The surface covered by this binder lies where helices meet strands in a bacterial GIY-YIG nuclease family protein. The helices supply tryptophans and a cysteine, the strands offer isoleucines and exposed backbone, and positively charged side chains sit around the edge.

The target sequence is: MKLKRCIKDSKWRKALSDVYGVYVITDKNTGKQYVGSAYGENGIFGRWSAYLKKDGYDSNEYPNTKFRTLIKEEGFKYIENNFQYAIIEIFPKSELGKNKALDREKYWKKVLRTFENGYNAN

The binder is a nanobody, which starts as: QVQLVESGGGLVQAGGSLRLSCAASGRTSSIGTVGWFRQAPGKEREFVAAILLNLGLTYYADSVKGRFTISRDNAKNTVYLQMNSLKPEDTAVYYCAADPLIELFGKSESDYNYWGQGTQVTVSS

This is the structural model for those sequences.
């Protein structure tokens, strides 16, 4: 899984922790996409680390019925085998950068139609 | 809308060094990833190295790790491939490729939208 390699490498950890951003997850098997943003203390690294487990995709704190259904029907191995992760835009770790990440997340959800045709559930 | 032009290829003896350049023009502000691929005669095009421009992160094919270094000129839209300790099996046409996304370890041709025309590297024994 490419994501595990990214998270384990100290250079990648540092670089991804130092930025906020908007990212896309693509299901290579179906072409369906999910748009998210990262603006927490550990930037993109922190958010992407959560994606190593089921709870990063669907949890009580961050419910997503589309990911829940996918994991129920196909198992977490499907995600490990088929999901690809890419960054669309990077922003500085600041209040302005957080605001930009949130605004651009909305923009890309609309452009890519991820609520209608992808994995965004809200 | 992005054009890529490779340069720096040529003939070199085994053990030698060569530096390839990939110059980008057009809508270059949207490029997130630049990679190098190579194709030896009768073989499929294979991944060599890539750089994530805004993050400065790099990754390499196992066959070139420790010998090749990908880098960028921060002041120019140019990416370099420094090739050291060259071997006859490094002989190939080298292609520069680019993609608007910062792809996590993108090593397939399909991960890259823009391609250059290629530059020949020949390593003699």
């Amino acid at each position: 899984m490419k994501l595990k390699r990214c998270i384990k490498d100290s250079k990648w950890r540092k670089a991804l922790s130092d930025v906020y951003g908007v990212y896309v997850i693509t299901d290579k098997n179906t072409g369906k996409q999910y748009v998210g943003s990262a603006y927490g203390e550990n930037g993109i690294f922190g958010r992407w680390s959560a994606y190593l487990k089921k709870d990063g995709y669907d949890s009580n704190e961050y419910p997503n019925t589309k990911f829940r259904t996918l994991i129920k029907e196909e198992g977490f191995k499907y995600i490990e085998n088929n999901f690809q992760y890419a960054i669309i835009e990077i922003f500085p770790k600041s209040e302005l950068g957080k605001n930009k990440a949130l605004d651009r997340e909305k923009y890309w959800k609309k452009v890519l139609r991820t609520f209608e045709n992808g994995y965004n559930a809200n | 809308q992005v054009q890529l032009v490779e340069s720096g290829g040529g003939l070199v003896q085994a053990g030698g060094s060569l530096r390839l350049s990939c110059a980008a023009s057009g809508r270059t502000s949207s490029i997130g990833t630049v990679g190098w691929f190579r194709q030896a005669p009768g073989k499929e095009r294979e991944f060599v190295a890539a750089i994530l421009l805004n993050l400065g992160l790099t990754y390499y094919a196992d066959s070139v790790k420790g010998r090749f270094t990908i880098s960028r000129d921060n002041a120019k839209n140019t990416v370099y491939l420094q090739m050291n300790s060259l071997k006859p099996e490094d002989t190939a046409v080298y292609y520069c490729a680019a993609d608007p996304l910062i792809e996590l370890f993108g090593k397939s041709e399909s991960d890259y939208n823009y391609w250059g025309q290629g530059t020949q590297v020949t390593v003699s024994s």

Numbering runs sequentially along each chain and follows no antibody scheme. All structures and outcomes here are computed, so experiments might tell a different story.

At the start, the nanobody's CDR2 loop rests on the helix around target W12 and reaches target I90. Its CDR3 loop forms backbone hydrogen bonds with target Y85 and I87 and sets hydrophobic side chains against the helices. Each step alters the best design so far, called the parent.

Step 1 is F105L+E109P, both in CDR3. F105 lies against target K2, R5, C6 and W12, while E109 has no lasting contact. Following these substitutions, the target is predicted to be bound better than by the parent, and both are kept. L105 gives up R5 but retains the other contacts, including a hydrogen bond from its backbone to target K2. P109 stays off the target. Leucine may fit more easily, or proline may stiffen the loop.

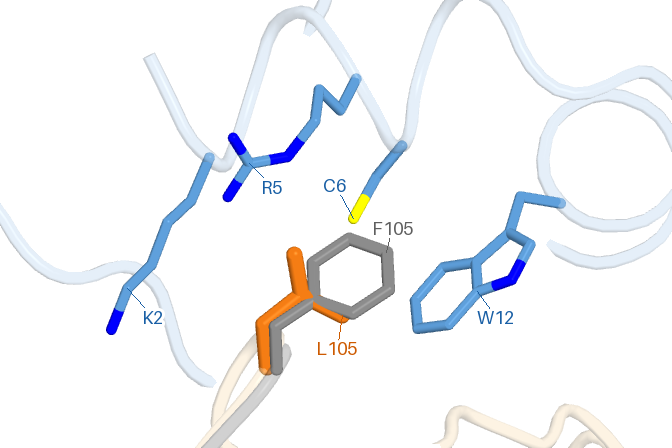
F105L beside target K2, R5, C6 and W12, with the old side chain in gray, the new one in orange and target residues in blue. Each close-up shows one of several predicted models, with close polar atoms joined by dashes; the text follows the consensus of the predictions, so the two can differ.

Step 2 is E103L, replacing a CDR3 glutamate that hydrogen-bonds to target Q84 and touches target A86. For this variant, predicted binding strength grows, and it becomes the parent. L103 only brushes target Y85 and A86, and binder L55 and L105 lose some contacts, so the contacts don't explain the gain. Perhaps it helps to remove a charge from a partly buried spot.

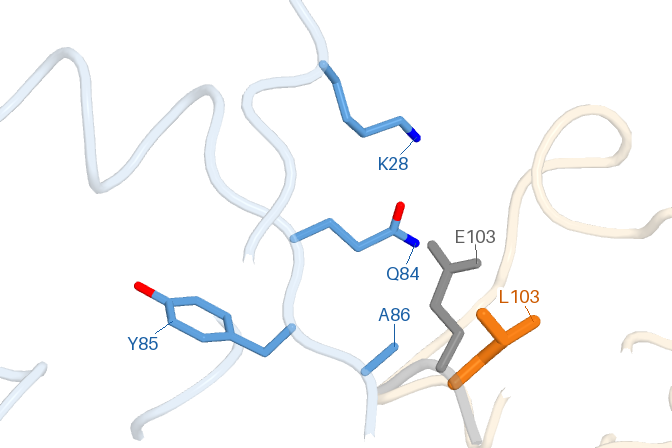
E103L with target K28, Q84, Y85 and A86.

Step 3 is L103F+D111S in CDR3. L103 has its light touch on target Y85 and A86, and D111 forms a salt bridge with target K28 and a hydrogen bond with target Q84. The computed result is far weaker binding, so the parent stays. S111 makes neither interaction, F103 merely grazes target W12 and A86, and binder L104 loses target L3 and its backbone pairing with target Y85. The missing charge, a ring that disturbs its neighbor, or both could be responsible.

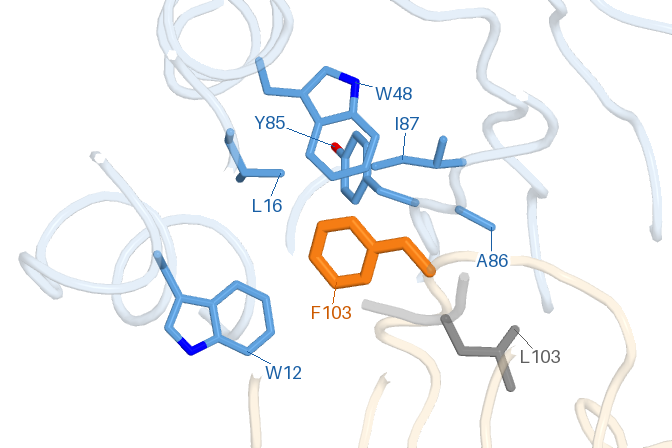
L103F with target W12, L16, W48, Y85, A86 and I87.

Step 4 is N54K+S108E. N54 in CDR2 has no steady partner, and S108 in CDR3 grazes target K28. After this change, the target is expected to be bound better, and both substitutions carry forward. K54 lightly touches target I90, and E108 still only grazes K28. A glutamate near a lysine could add electrostatic attraction, though such faint contacts cannot settle the cause.

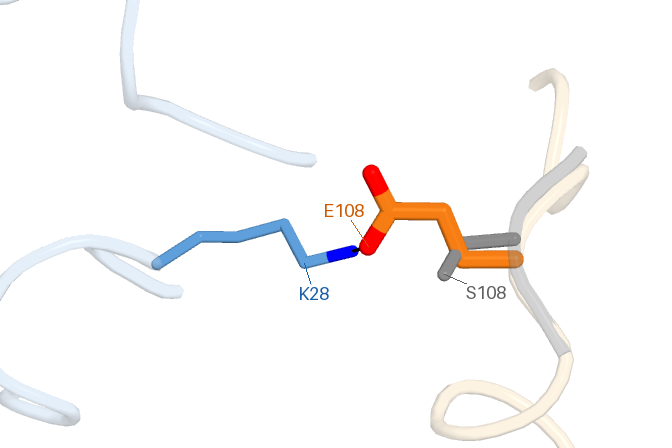
S108E beside target K28.

Step 5 is L55A+G106R. L55 in CDR2 leans on target I90, and G106 in CDR3 just reaches target Q84. Predicted binding strength shrinks sharply for this variant, which is dropped. It cannot be placed on the target with confidence, so there are no new contacts to read. Alanine removes hydrophobic surface, and arginine adds bulk where the loop may need glycine's flexibility. Either could be costly.

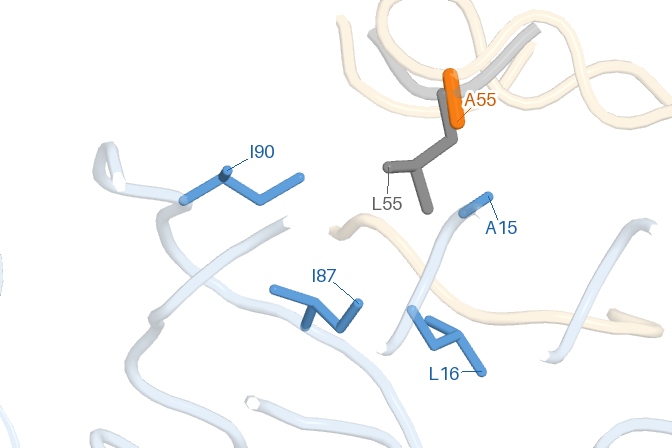
L55A, laid onto the parent's pose, with target A15, L16, I87 and I90.

Step 6 is D99S, at a CDR3 position with no stable target contact. Computed binding is essentially unaltered, and the parent stays. Serine doesn't engage the target either, which suggests that the aspartate is dispensable here.

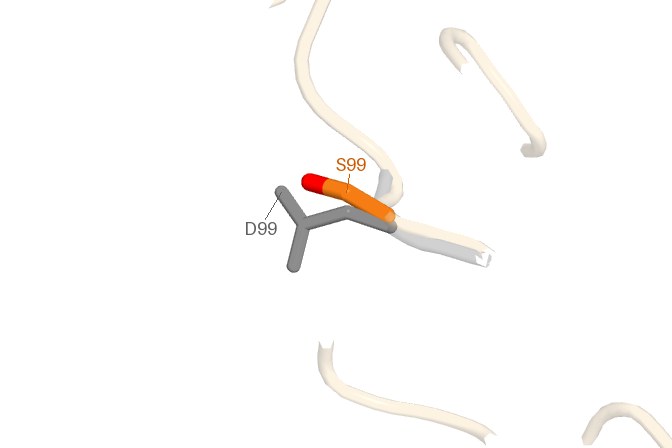
D99S, with no target residue near enough to draw.

Step 7 is D99S+L104V+Y112F, all in CDR3. D99 and Y112 are off the interface, whereas L104 nestles among target L3, C6, W12, W48 and Y85 and pairs with the Y85 backbone. With these substitutions, the target is predicted to be bound better, and all three are kept.

V104 loses L3, holds the rest and adds a hydrogen bond from its backbone to target Q84. Binder L105 regains its bond to target K2, binder D111 loses its bond to Q84, and S99 and F112 make no steady contact. Valine favors an extended backbone, which may suit pairing with a strand, but its effect is not isolated here.

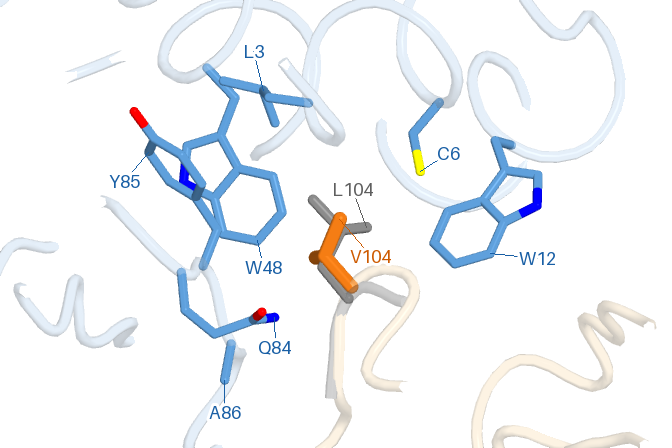
L104V with target L3, C6, W12, W48, Q84, Y85 and A86.

Step 8 is L57F, at a CDR2 leucine resting on target K11, W12 and A15. The variant's modelled binding strength shrinks, so leucine stays. Phenylalanine touches the same residues, while binder L101 picks up target V24 and binder L105 loses target C6. The larger ring seems to shift the binder without finding new partners of its own.

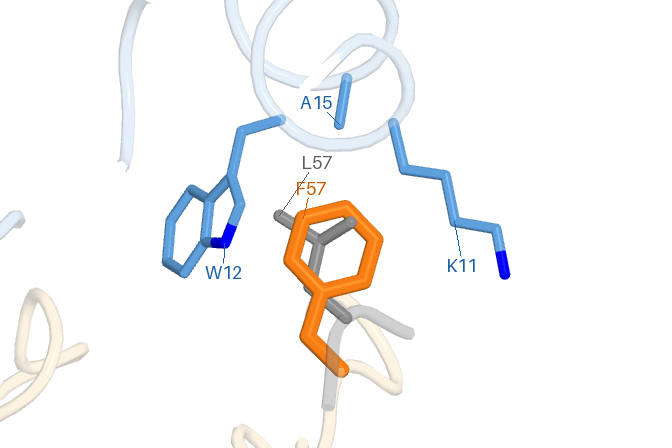
L57F with target K11, W12 and A15.

Step 9 is S110G, removing a CDR3 side chain that skims target K28. Computed binding is about the same, and the substitution is not adopted. G110 has no steady contact, and binder L55 gains target A15. The serine's light touch probably contributes little.

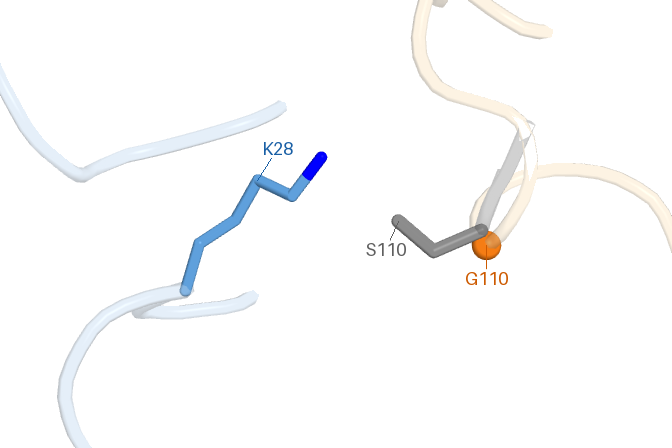
S110G beside target K28.

Step 10 is T58W+L103W. T58 in CDR2 brushes target W12, and L103 brushes target W12, Y85 and A86. Following this pair, the target is expected to be bound far worse than by the parent, which stays. W58 only grazes target K11 and W12. W103, however, presses against target C6, W12, L16, W48, A86 and I87 and hydrogen-bonds to the Y85 backbone, while binder V104 loses its bond to target Q84. More contact need not mean a better fit: W103 may crowd the patch V104 already uses, though W58 could share the blame.

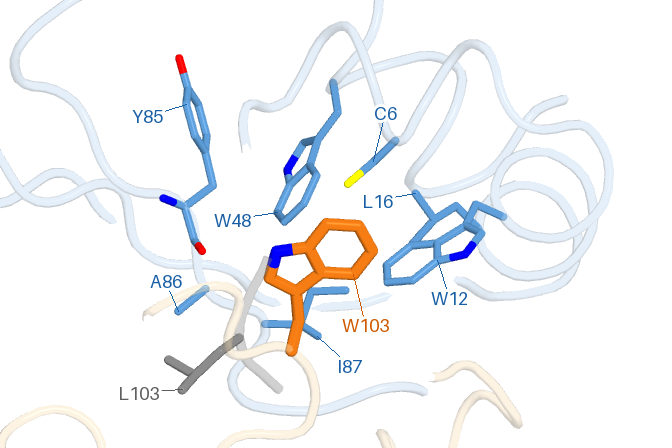
L103W with target C6, W12, L16, W48, Y85, A86 and I87.

Step 11 is L57V+T58V+D111E. L57 covers target K11, W12 and A15, T58 grazes W12, and D111 makes the salt bridge to target K28. Predicted binding strength falls, and the variant is set aside. V57 reaches only W12, V58 has no steady contact, and E111 trades the salt bridge for faint touches on target K2 and Q84. Binder V104 also loses its bond to Q84, and binder L105 loses target C6. Valine may be too short at 57, and glutamate may misplace the charge at 111.

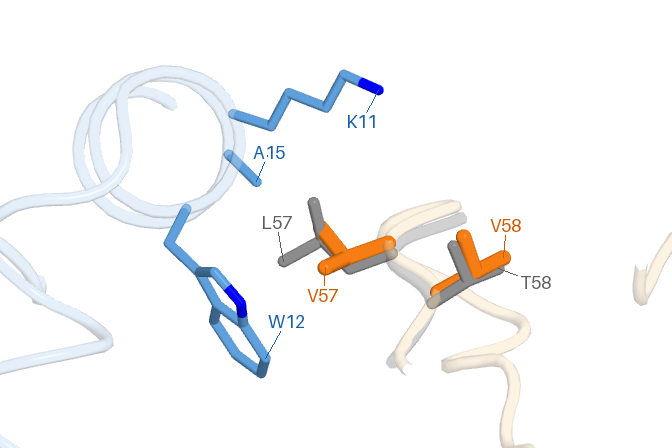
L57V+T58V with target K11, W12 and A15.

Step 12 is L52Y+L105I. L52 in CDR2 sits on target W12, and L105 contacts target K2, C6 and W12. The computation gives roughly unchanged binding, so the parent stays. Y52 keeps W12, while I105 lies against target K2, L3, C6, W48 and Y85 and pairs with the Y85 backbone. Other gains include a salt bridge from binder D62 to target R5, but binder V104 loses target C6, W48 and its Q84 bond. The gains and losses appear to cancel.

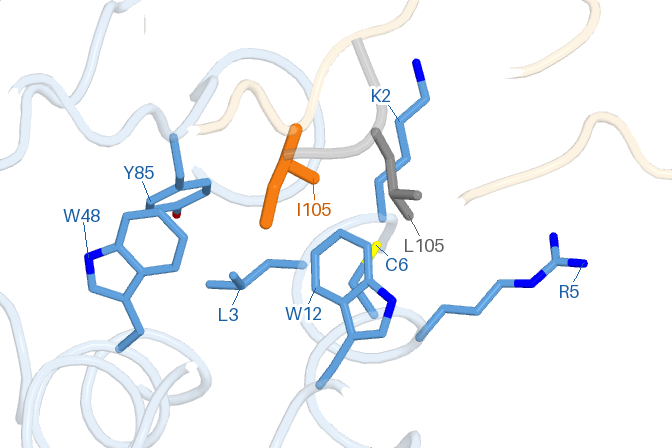
L105I with target K2, L3, R5, C6, W12, W48 and Y85.

Step 13 is V104L+K107L in CDR3. V104 sits against target C6, W12, W48 and Y85, with its backbone bonded to target Q84 and Y85. K107 lies near the like charge of target R5. After these substitutions, the target is predicted to be bound far worse, and neither is kept. L104 retains the packing but loses both hydrogen bonds, L107 has no steady contact, and binder L105 loses its bond to target K2. Disrupted backbone bonding may outweigh any relief from charge repulsion.

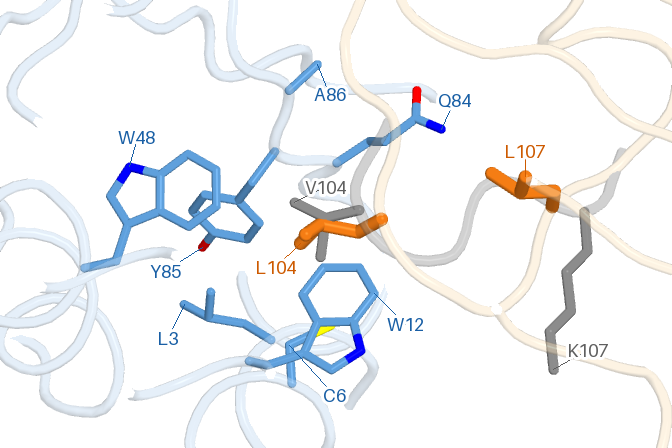
V104L+K107L with target L3, C6, W12, W48, Q84, Y85 and A86.

Step 14 is L57H, at the leucine covering target K11, W12 and A15. Modelled binding strength drops steeply, and the parent stays. Histidine packs against W12 and hydrogen-bonds to it but leaves K11 and A15. In CDR3, V104 loses its bond to target Q84 and L105 loses target C6. A polar ring looks like a poor replacement for leucine's hydrophobic coverage of this helix.

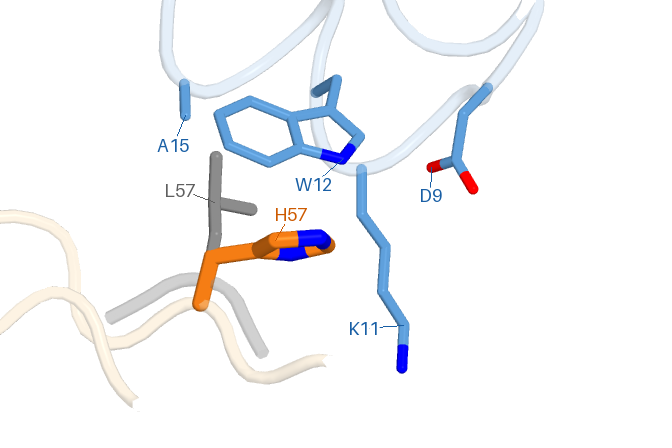
L57H with target D9, K11, W12 and A15.

Step 15 is I102V+L103V+V104L in CDR3. I102 packs and pairs backbones with target I87, L103 skims target W12, Y85 and A86, and V104 occupies the patch around target W12 and W48. Computed binding is weaker, so the variant is dropped. V102 keeps its hold on I87, and V103 rests on target Q84. L104 adds target L3 and keeps the Y85 pairing but lacks the bond to Q84. This fits a preference for valine at 104, although the two shortened neighbors may also matter.

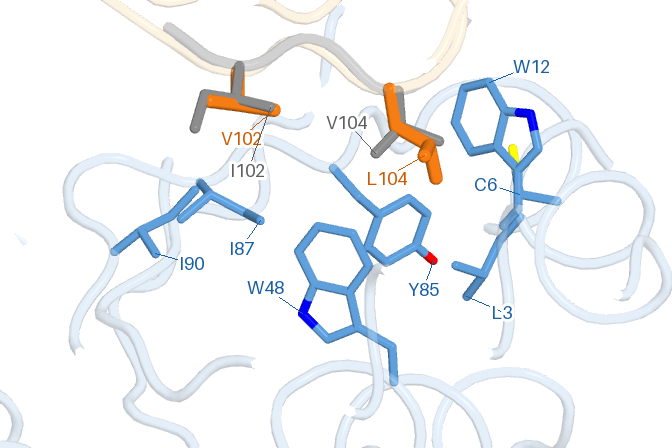
V104L+I102V with target L3, C6, W12, W48, Y85, I87 and I90.

Step 16 is L101I+I102W in CDR3. L101 lies on target A86 and I88, and I102 on target I87. With this pair, the target is expected to be bound worse, and the parent stays. I101 keeps the same partners, and W102 preserves the I87 pairing while spreading onto target I88 and I90. Binder L105, however, loses its bond to target K2. Added bulk or altered branching may strain the loop farther along.

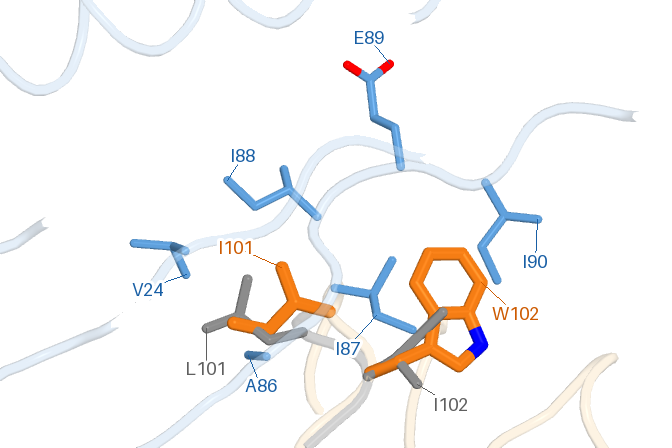
I102W+L101I with target V24, A86, I87, I88, E89 and I90.

The best design overall is the one from step 7, carrying N54K+D99S+E103L+L104V+F105L+S108E+E109P+Y112F. It is predicted to bind far better than the starting nanobody, and its interface is modelled with confidence.

Its sequence is: QVQLVESGGGLVQAGGSLRLSCAASGRTSSIGTVGWFRQAPGKEREFVAAILLKLGLTYYADSVKGRFTISRDNAKNTVYLQMNSLKPEDTAVYYCAASPLILVLGKEPSDFNYWGQGTQVTVSS

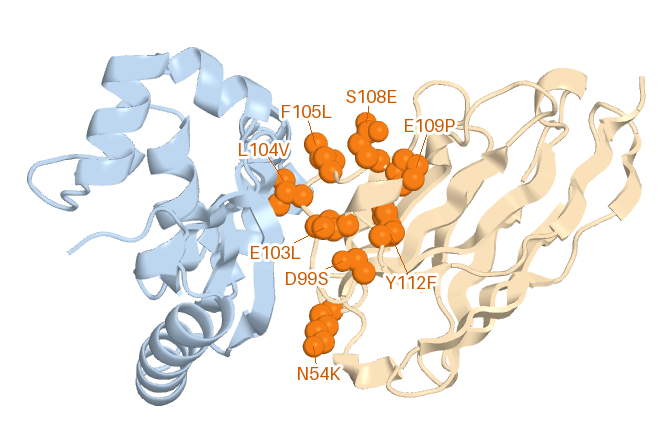
The whole final complex, with the target in pale blue, the binder in pale orange and side chains that differ from the start as orange spheres.

Against this target, the predictions favor a CDR3 that pairs with the exposed strand and carries modest aliphatic side chains. Binder I102 and V104 bond to the backbone of target I87 and Y85, and binder L101 covers target A86 and I88. Binder V104 and L105 fill the patch around target C6 and W12. Leucine fares best among the residues tried at 103, despite touching little. In CDR2, the clearest preference is leucine at 57, with hydrophobic residues also retained at 52 and 55. Aspartate at 111, opposite target K28, looks worth keeping, though it is never changed alone.

The predictions disfavor phenylalanine or histidine at 57. They also disfavor combinations that put large aromatics at 102 or 103, shorten 55 or 57, replace the glycine at 106 with arginine, or return 104 to leucine. Overall, they favor side chains that fit while leaving CDR3's backbone pairing intact over ones that simply touch more of the target.